A binder for this site has to satisfy two kinds of chemistry at once. The target, a bacterial cytoplasmic protein, offers a cluster of aromatic side chains beside loops rich in acidic groups, with a basic residue nearby. Greasy surface wants to be covered, while charged groups want polar or oppositely charged partners. The binder is a nanobody, a single antibody domain that makes contact mainly through three loops, CDR1 to CDR3. Every structure and binding effect described here is computed, not measured, so each is a prediction.

Target sequence: MINHFEEAHRFSRFNRKSLESDSTCGCFYCIEIYHPEKIDDWADEDENTAICPYCGIDSVIGESSGYPITKEFLKSMHEVWF

Starting nanobody: QVQLQESGGGLVQPGGSLRLSCAASGSPVSLYTNGWYRQVPGKERELVATITRSGKTIFADSARGRFTISRGNAKNTVYLQMNNLKPEDTAVYYCWSVKSGYIYERTWGQGTQVTVSS

Here is the predicted structure of the unmutated complex.
């Protein structure tokens, strides 16, 4: 069985370009959902990994990941990763 | 692997100030998002302040303007400066760290009591 919550994690890294074309993203640490325009801090030397503006963790995924950006999905990811 | 030890809590009068320290060992605090939660017994924990890996700070509404958070990389310590304290700031304060990257390593300290009472 494919564990979608584990697989979704790869979309939380080096995701600046993907997020720039999204209208919805969410953080699986604090479970906030928002427009990627709210993101004002980027991790890594190349500044291409999103940092959640509400909790400060690089745990943001966008709708371009193909996974549902819902409170339920994000909470399930939280349980796997945190 | 990082280990966290809080200090600096105590009893203070309303309007007073305290500086909490979170001494880290095992890894540099600069590799982590660091922050402080507080908890009043019987209530949900409240995120108070966060400092990101890039140095950006985030505050709860109840703390904004009164508290500051900083990181002393040479001493490997995270600080919470609390000014103009109010009775509702009474709580156990926990520092926390989340190392980001491939695997999120989350660590909590044991907490330090802050009591604001006349």
């Amino acid at each position: 069985m494919i564990n979608h919550f584990e697989e979704a994690h790869r979309f939380s890294r080096f995701n600046r370009k993907s997020l720039e074309s999204d209208s919805t993203c969410g953080c699986f640490y604090c479970i906030e959902i928002y427009h990627p325009e709210k993101i004002d801090d980027w991790a890594d030397e190349d500044e291409n990994t999103a940092i959640c503006p509400y909790c400060g963790i690089d745990s943001v995924i966008g709708e371009s990941s193909g996974y549902p950006i819902t409170k339920e999905f994000l909470k399930s990811m939280h349980e796997v990763w945190f | 692997q990082v280990q966290l030890q809080e200090s600096g809590g105590g009893l203070v009068q309303p309007g007073g100030s305290l500086r909490l320290s979170c001494a880290a060992s095992g890894s540099p605090v600069s590799l982590y998002t660091n922050g402080w939660y507080r908890q009043v017994p019987g209530k949900e924990r409240e995120l108070v302040a966060t400092i990101t890996r890039s140095g950006k700070t985030i505050f709860a509404d109840s703390a904004r303007g009164r508290f500051t958070i900083s990181r002393g990389n040479a001493k490997n310590t995270v600080y919470l400066q609390m000014n103009n304290l109010k009775p509702e700031d009474t709580a156990v304060y926990y520092c926390w760290s989340v190392k980001s990257g491939y695997i999120y390593e989350r660590t909590w300290g044991q907490g330090t009591q802050v009591t604001v009472s006349s």

Residues are numbered sequentially along each chain, not by an antibody scheme. In the starting model, the binder's CDR2 faces target Asp40 and Asp41: Thr52 and Ser54 hydrogen-bond to Asp41, and Lys56 forms a salt bridge with Asp40. Arg53 pairs with target Asp58. In CDR3, Tyr104 lies among target His9, Phe28, Trp81 and Phe82, while Arg106 packs against Tyr29 and Phe82. This design is the first template. Each variant is compared with the current template and replaces it only if predicted to bind better.

## Variant 1: Thr33Leu + Gly101Lys

Binder Thr33, in CDR1, hydrogen-bonds to the backbone of target Gly56 and packs on Gly56 and Ile57. Gly101, in CDR3, only grazes His9 and Arg13.

In the Thr33Leu + Gly101Lys variant, the binder's hold on the target is predicted to be much weaker. The template stays. The model gives no reliable placement for the new side chains. Leucine cannot make threonine's side-chain hydrogen bond, and lysine brings positive charge near target Arg13; either may contribute.

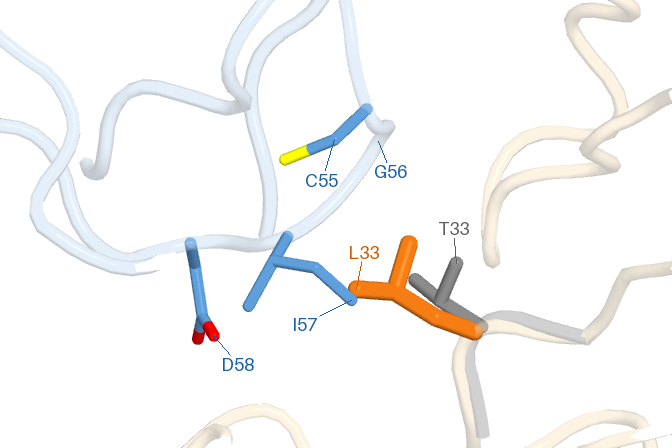
Thr33Leu laid onto the earlier design's pose, with the old side chain gray, the new one orange and target Cys55, Gly56, Ile57 and Asp58 blue. Only one of the repeated predictions is pictured each time, with dashes for its possible hydrogen bonds; the discussion ignores those that don't recur across predictions.

## Variant 2: Ser54Trp + Ser100Tyr

Both serines are small and polar. Ser54 in CDR2 hydrogen-bonds to target Asp41; Ser100 in CDR3 does the same with Asp58 and packs against it.

Carrying Ser54Trp + Ser100Tyr, the binder is predicted to be impaired in binding relative to the template, which is kept. The new contacts cannot be read with confidence. Two bulky rings in place of small side chains may simply fit poorly.

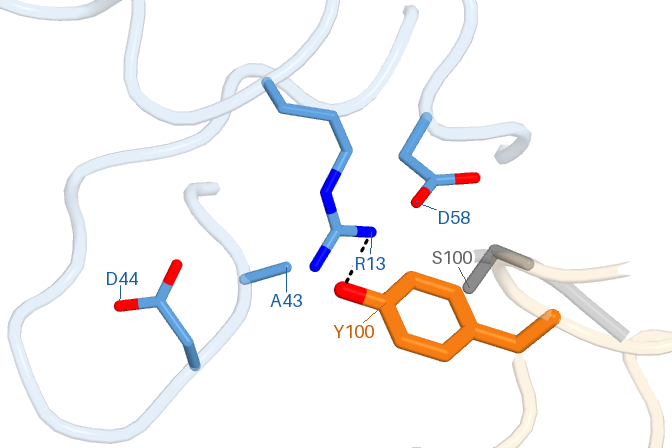
Ser100Tyr near target Arg13, Ala43, Asp44 and Asp58.

## Variant 3: Lys56Thr + Tyr104Asp

Lys56 holds target Asp40 through a salt bridge and also packs on Asp41. Tyr104 covers the aromatic cluster and hydrogen-bonds to Ser12 and the backbone of Asp58.

Lys56Thr + Tyr104Asp is classed as strongly affinity-reducing, again a prediction, and is not carried forward. No dependable pose emerges. The charges offer a likely reason: one substitution removes a positive group facing acid, and the other puts a negative group among aromatic rings.

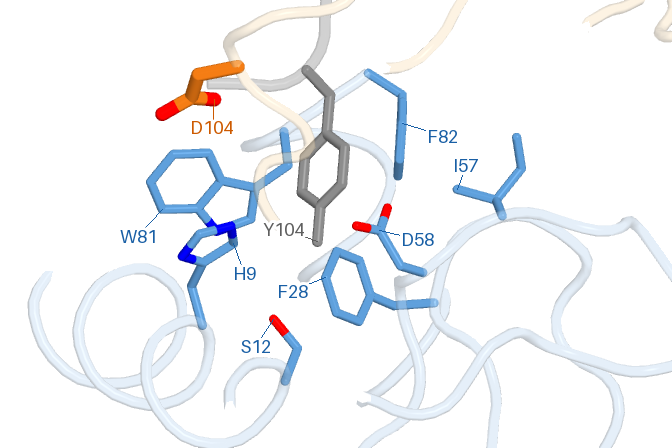
Tyr104Asp among target His9, Ser12, Phe28, Ile57, Asp58, Trp81 and Phe82.

## Variant 4: Ser54Lys + Tyr102Ser

Ser54 is the hydrogen-bonding partner of target Asp41. Tyr102, in CDR3, makes only slight contact with His9, Arg13 and Trp81.

In the Ser54Lys + Tyr102Ser variant, the binder's hold on the target is predicted to be weaker, so the template remains. Lysine near an aspartate looks favorable on charge alone, yet the pair loses ground. Without a trustworthy pose, the contacts do not explain why.

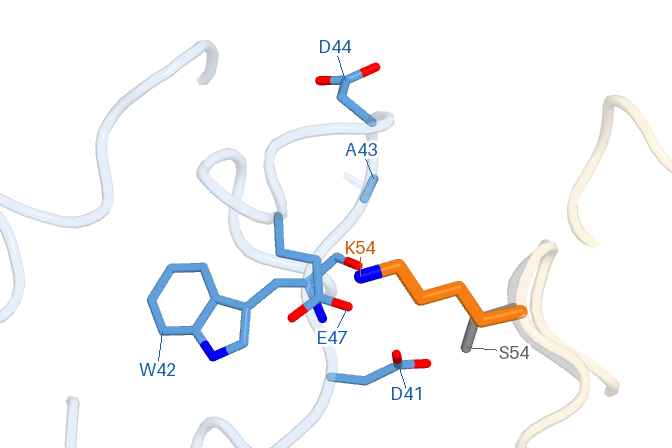
Ser54Lys laid onto the earlier design's pose, near target Asp41, Trp42, Ala43, Asp44 and Glu47.

## Variant 5: Thr52His + Ser54Asn

These CDR2 neighbors both hydrogen-bond to target Asp41, and Thr52 also packs on Ile51 and Gly56.

Carrying Thr52His + Ser54Asn, the binder is predicted to be severely impaired in binding relative to the template, which stays in place. The new arrangement is unresolved. Asparagine remains polar and fairly small, whereas histidine places a larger ring at 52, which may crowd the site. The pair does not separate the two effects.

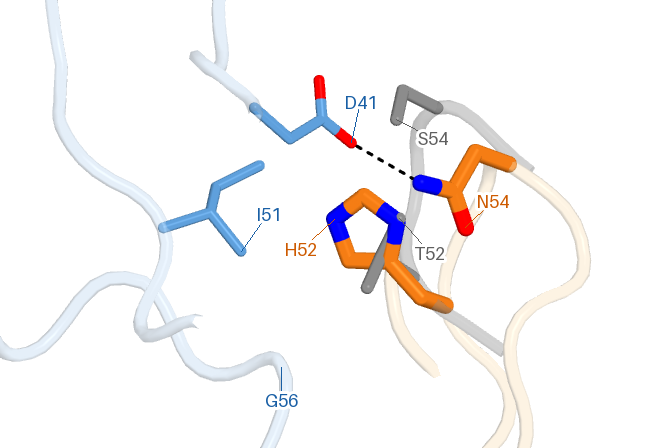
Thr52His + Ser54Asn beside target Asp41, Ile51 and Gly56.

## Variant 6: Tyr102Arg

This single substitution revisits Tyr102, whose contact with target His9, Arg13 and Trp81 is slight.

Tyr102Arg is classed as affinity-neutral by prediction, and the template is retained. The arginine still only brushes His9 and Arg13. A side chain that touches so little probably has little to lose or gain here.

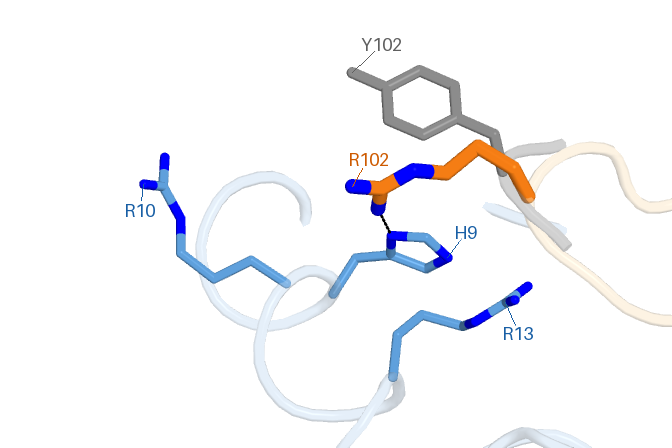
Tyr102Arg near target His9, Arg10 and Arg13.

## Variant 7: Ile58Val + Tyr104Trp

Ile58, in CDR2, packs on target Tyr54. Tyr104 is the large aromatic contact in CDR3, touching His9, Phe28, Trp81 and Phe82 among others.

In the Ile58Val + Tyr104Trp variant, the binder's hold on the target is predicted to be weaker, and the template does not change. The modelled pose is too uncertain to describe contacts. Valine is smaller than isoleucine and may cover Tyr54 less well, but the tryptophan's share is unknown.

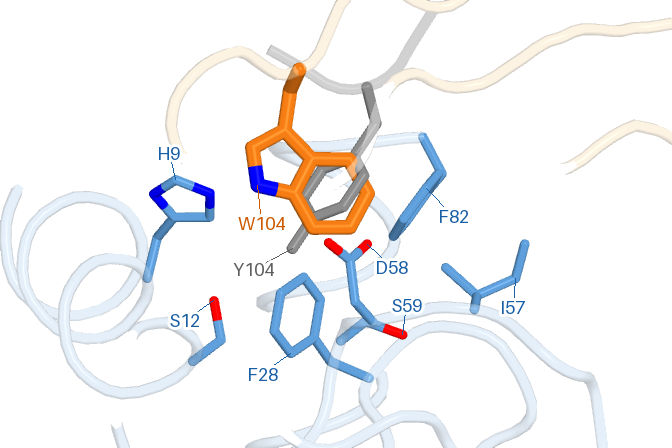
Tyr104Trp near target His9, Ser12, Phe28, Ile57, Asp58, Ser59 and Phe82.

## Variant 8: Tyr104Trp + Arg106Glu

Tyr104 is again replaced by tryptophan, now alongside Arg106, which packs on target Tyr29 and Phe82 and hydrogen-bonds to the Phe82 backbone.

Carrying Tyr104Trp + Arg106Glu, the binder is predicted to be greatly improved in binding relative to the template, and it becomes the new template. Trp104 packs on His9, Phe28, Ser59, Trp81 and Phe82 and hydrogen-bonds to Asp58. Glu106 hydrogen-bonds to Tyr29, which binder Trp96 now also contacts. The broader aromatic surface of tryptophan probably suits the cluster, though credit belongs to the pair.

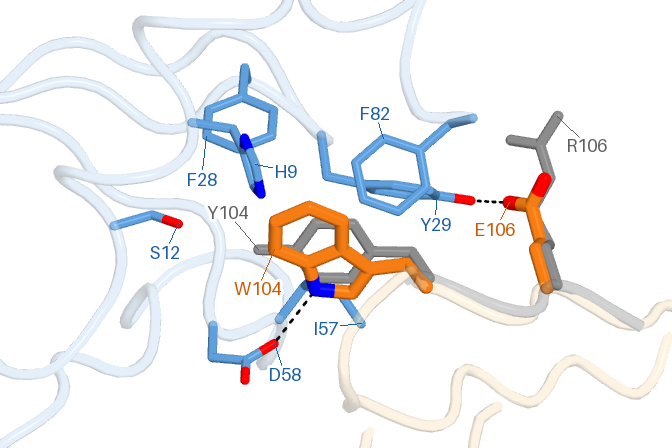
Tyr104Trp + Arg106Glu near target His9, Ser12, Phe28, Tyr29, Ile57, Asp58 and Phe82.

## Variant 9: Thr52Leu + Glu106Val

Both positions trade a polar group for a greasy one. Thr52 hydrogen-bonds to target Asp41, and Glu106 to Tyr29.

Thr52Leu + Glu106Val is classed as affinity-neutral by prediction; the template stands. Leu52 packs on Gly56 and Val106 on Phe82. Binder Thr33 loses its contacts with Gly56 and Ile57, while Tyr102 gains packing on Trp81 and a backbone hydrogen bond to His9. Gains and losses may roughly cancel.

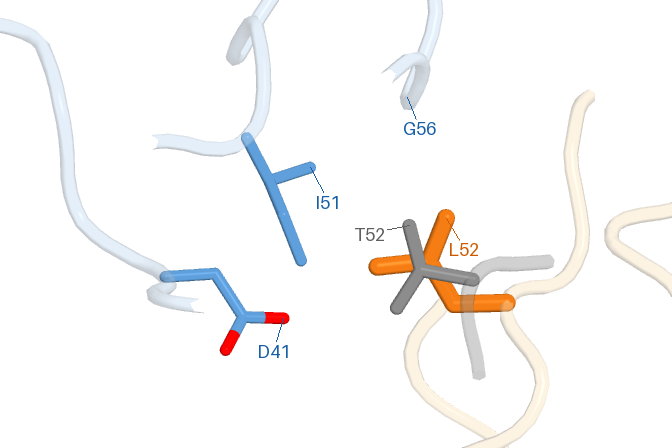
Thr52Leu beside target Asp41, Ile51 and Gly56.

## Variant 10: Ile58Val

Here the valine is tested alone. In the current template, Ile58 packs on target Pro53 and Tyr54.

In the Ile58Val variant, the binder's hold on the target is predicted to be weaker, so isoleucine stays. Val58 touches the same two residues, but the salt bridge between binder Arg53 and target Asp58 disappears. The smaller side chain may fill the contact less fully.

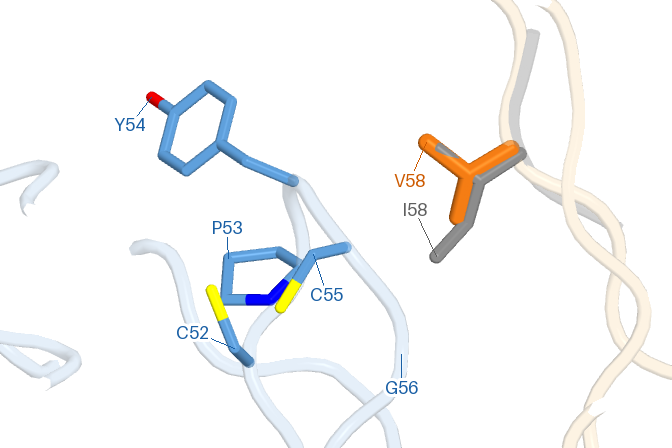
Ile58Val near target Cys52, Pro53, Tyr54, Cys55 and Gly56.

## Variant 11: Ile103Pro

Ile103 sits in CDR3 between two contact residues but has no steady target contact of its own.

Carrying Ile103Pro, the binder is predicted to be improved in binding relative to the template, and proline is carried forward. Pro103 itself only skims target Trp81, while neighboring Tyr102 now packs there. The Arg53 salt bridge is absent here too, so its loss alone does not decide the result. The contacts only partly account for the gain.

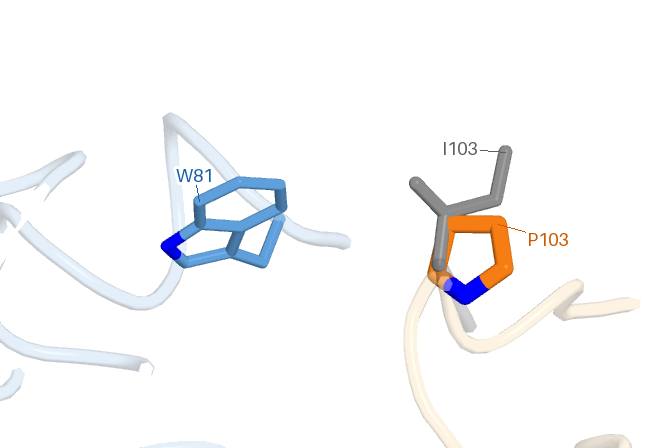
Ile103Pro beside target Trp81.

## Variant 12: Thr33Lys + Lys56Arg

Thr33 still hydrogen-bonds to the Gly56 backbone, and Lys56 still pairs with target Asp40.

Thr33Lys + Lys56Arg is classed as strongly affinity-reducing by prediction, and the template is unchanged. No pose can be trusted. Arginine preserves the positive charge at 56, so the long, charged lysine at 33, where threonine packs on Gly56 and Ile57, is the likelier problem, though this is unproven.

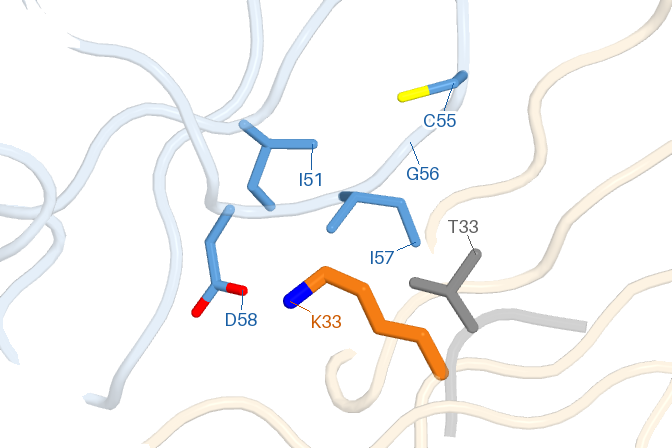
Thr33Lys near target Ile51, Cys55, Gly56, Ile57 and Asp58.

## Variant 13: Thr52Tyr + Tyr102Ser

Thr52 hydrogen-bonds to target Asp41; Tyr102 now packs on His9 and Trp81.

In the Thr52Tyr + Tyr102Ser variant, the binder's hold on the target is predicted to be much weaker, and the template is kept. Tyr52 gains packing on Asp41, Ile51 and Gly56 and a hydrogen bond to the Cys52 backbone. Ser102 hydrogen-bonds to His9 but gives up the aromatic packing on Trp81, a plausible cost. More contacts at 52 clearly do not guarantee a better prediction.

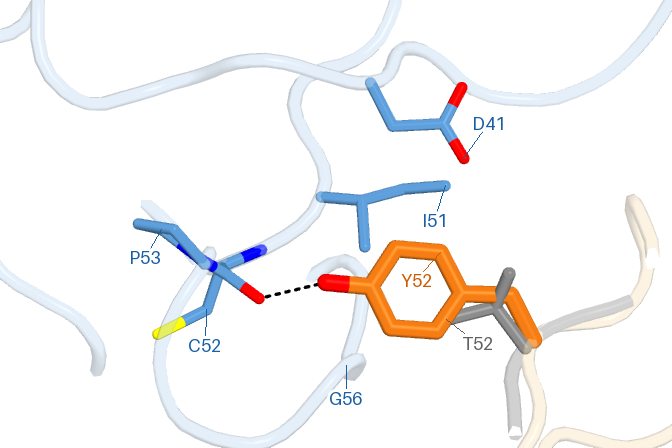
Thr52Tyr near target Asp41, Ile51, Cys52, Pro53 and Gly56.

## Variant 14: Ser54Asn + Tyr102Arg

Both substitutions have appeared before, in other settings. Ser54 hydrogen-bonds to target Asp41, and Tyr102 packs on His9 and Trp81.

Carrying Ser54Asn + Tyr102Arg, the binder is predicted to be improved in binding relative to the template, and the pair is carried forward. Asn54 keeps the Asp41 bond and adds one to the Trp42 backbone. Arg102 forms a salt bridge with Asp58, hydrogen-bonds to Ser12 and packs on His9, Arg13 and Trp81. Its attraction to Asp58 may outweigh its like charge near Arg13.

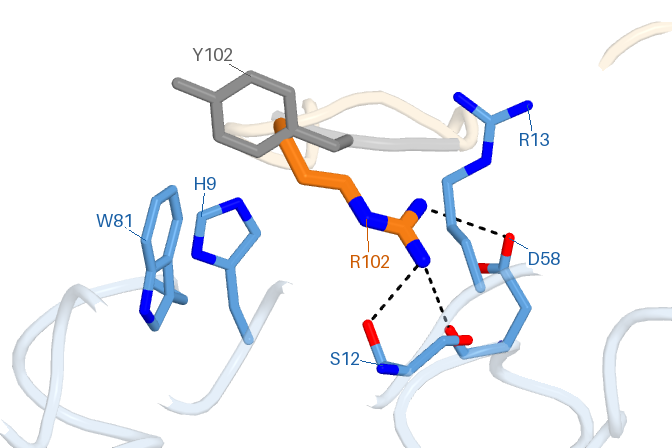
Tyr102Arg near target His9, Ser12, Arg13, Asp58 and Trp81.

## Variant 15: Thr50Lys + Pro103Lys

Thr50, in CDR2, packs on target Cys55, while Pro103 now packs on Trp81.

Thr50Lys + Pro103Lys is classed as strongly affinity-reducing by prediction and is set aside. The contacts are unresolved. Both lysines put charge where the template relies on packing, which may be costly.

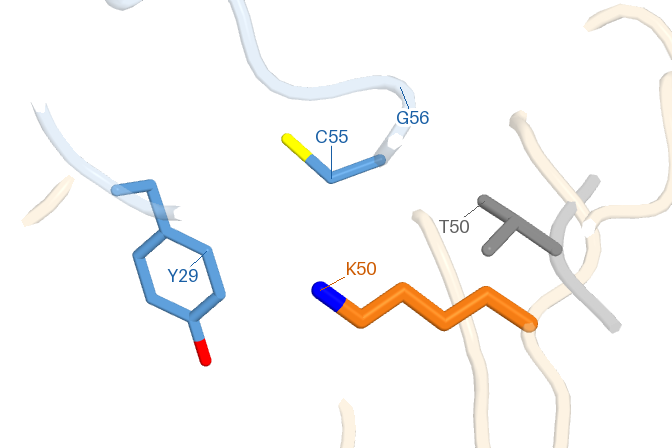
Thr50Lys near target Tyr29, Cys55 and Gly56.

## Variant 16: Trp96Leu

Trp96, in CDR3, packs on target Tyr29 and Ile57 and hydrogen-bonds to Tyr29.

In the Trp96Leu variant, the binder's hold on the target is predicted to be essentially unchanged, so the template keeps tryptophan. Leu96 still packs on Tyr29, though the hydrogen bond and the Ile57 contact go. The remaining greasy contact may be enough.

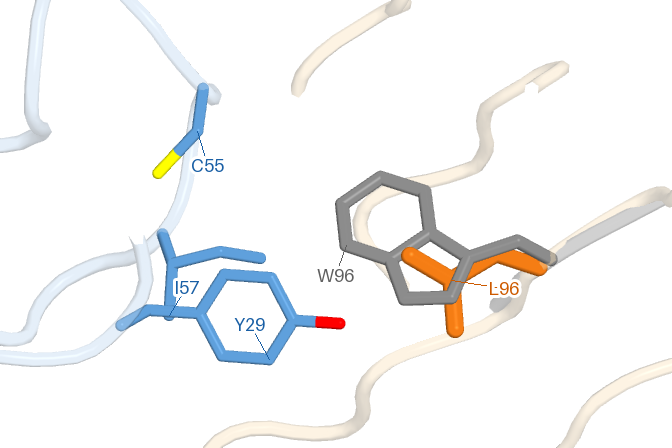
Trp96Leu near target Tyr29, Cys55 and Ile57.

## Variant 17: Lys56Arg + Pro103Tyr

Lys56 grips Asp40 and packs on Asp41; Pro103 packs on Trp81.

Carrying Lys56Arg + Pro103Tyr, the binder is predicted to be impaired in binding relative to the template, which remains. Arg56 keeps the salt bridge and adds a hydrogen bond to the Asp40 backbone, and Tyr103 still packs on Trp81. However, neighboring Arg102 loses His9 and Ser12. The bulkier tyrosine may disturb it.

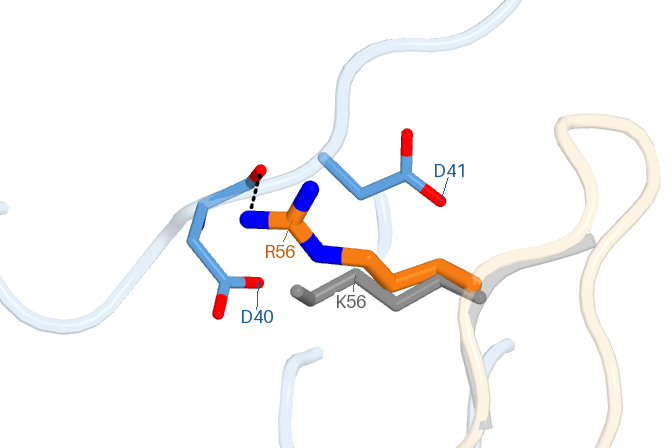
Lys56Arg beside target Asp40 and Asp41.

## Variant 18: Thr33Val + Ile58Val

Thr33 hydrogen-bonds to the Gly56 backbone and packs on Gly56 and Ile57; Ile58 packs on Pro53 and Tyr54.

Thr33Val + Ile58Val is classed as affinity-reducing by prediction, so the template is unchanged. Val33 touches only Ile57, and Val58 only Tyr54. Thr52 also loses its bond to Asp41. Valine cannot replace threonine's hydrogen bond, and both contacts shrink.

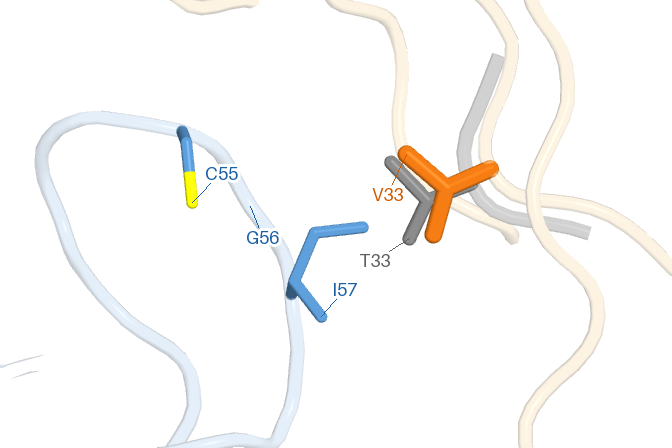
Thr33Val near target Cys55, Gly56 and Ile57.

## The resulting design

The overall best is the template set by Variant 14. It differs from the start by Ser54Asn, Tyr102Arg, Ile103Pro, Tyr104Trp and Arg106Glu, and its predicted gain over the start is large.

Final nanobody: QVQLQESGGGLVQPGGSLRLSCAASGSPVSLYTNGWYRQVPGKERELVATITRNGKTIFADSARGRFTISRGNAKNTVYLQMNNLKPEDTAVYYCWSVKSGRPWEETWGQGTQVTVSS

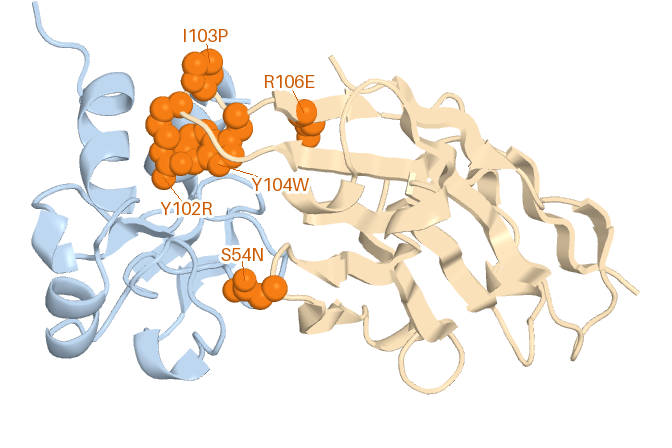
The whole final complex, with the target pale blue, the binder pale orange and the side chains that differ from the start shown as orange spheres.

## What this target asks of a binder

The predictions favor a large aromatic side chain at binder position 104, set against target Phe28, Trp81 and Phe82. Tryptophan does well there with Glu106, but not when paired with Val58, so its setting matters. Position 106 can hydrogen-bond to Tyr29 through glutamate, though valine, tested with Leu52, costs nothing overall.

Facing the acidic loop, small polar residues at 52 and 54 and a positive charge at 56 are the safest choices. Rings at 52 and 54 appear only in losing pairs. Asn54 appears in one losing pair and one winning pair, so it depends on its partner. Arg102 is neutral alone in the early template and favorable beside Asn54 in a later one, where it reaches Asp58.

Two lessons come from single substitutions: isoleucine is preferred to valine at 58, and proline to isoleucine at 103. Position 96 tolerates leucine as well as tryptophan. Threonine at 33 looks worth keeping, since leucine, lysine and valine all appear in weaker variants, though never alone.

What to avoid, on this evidence, is negative charge amid the aromatic cluster, lysine where the binder packs closely, and extra bulk beside residues that already fit.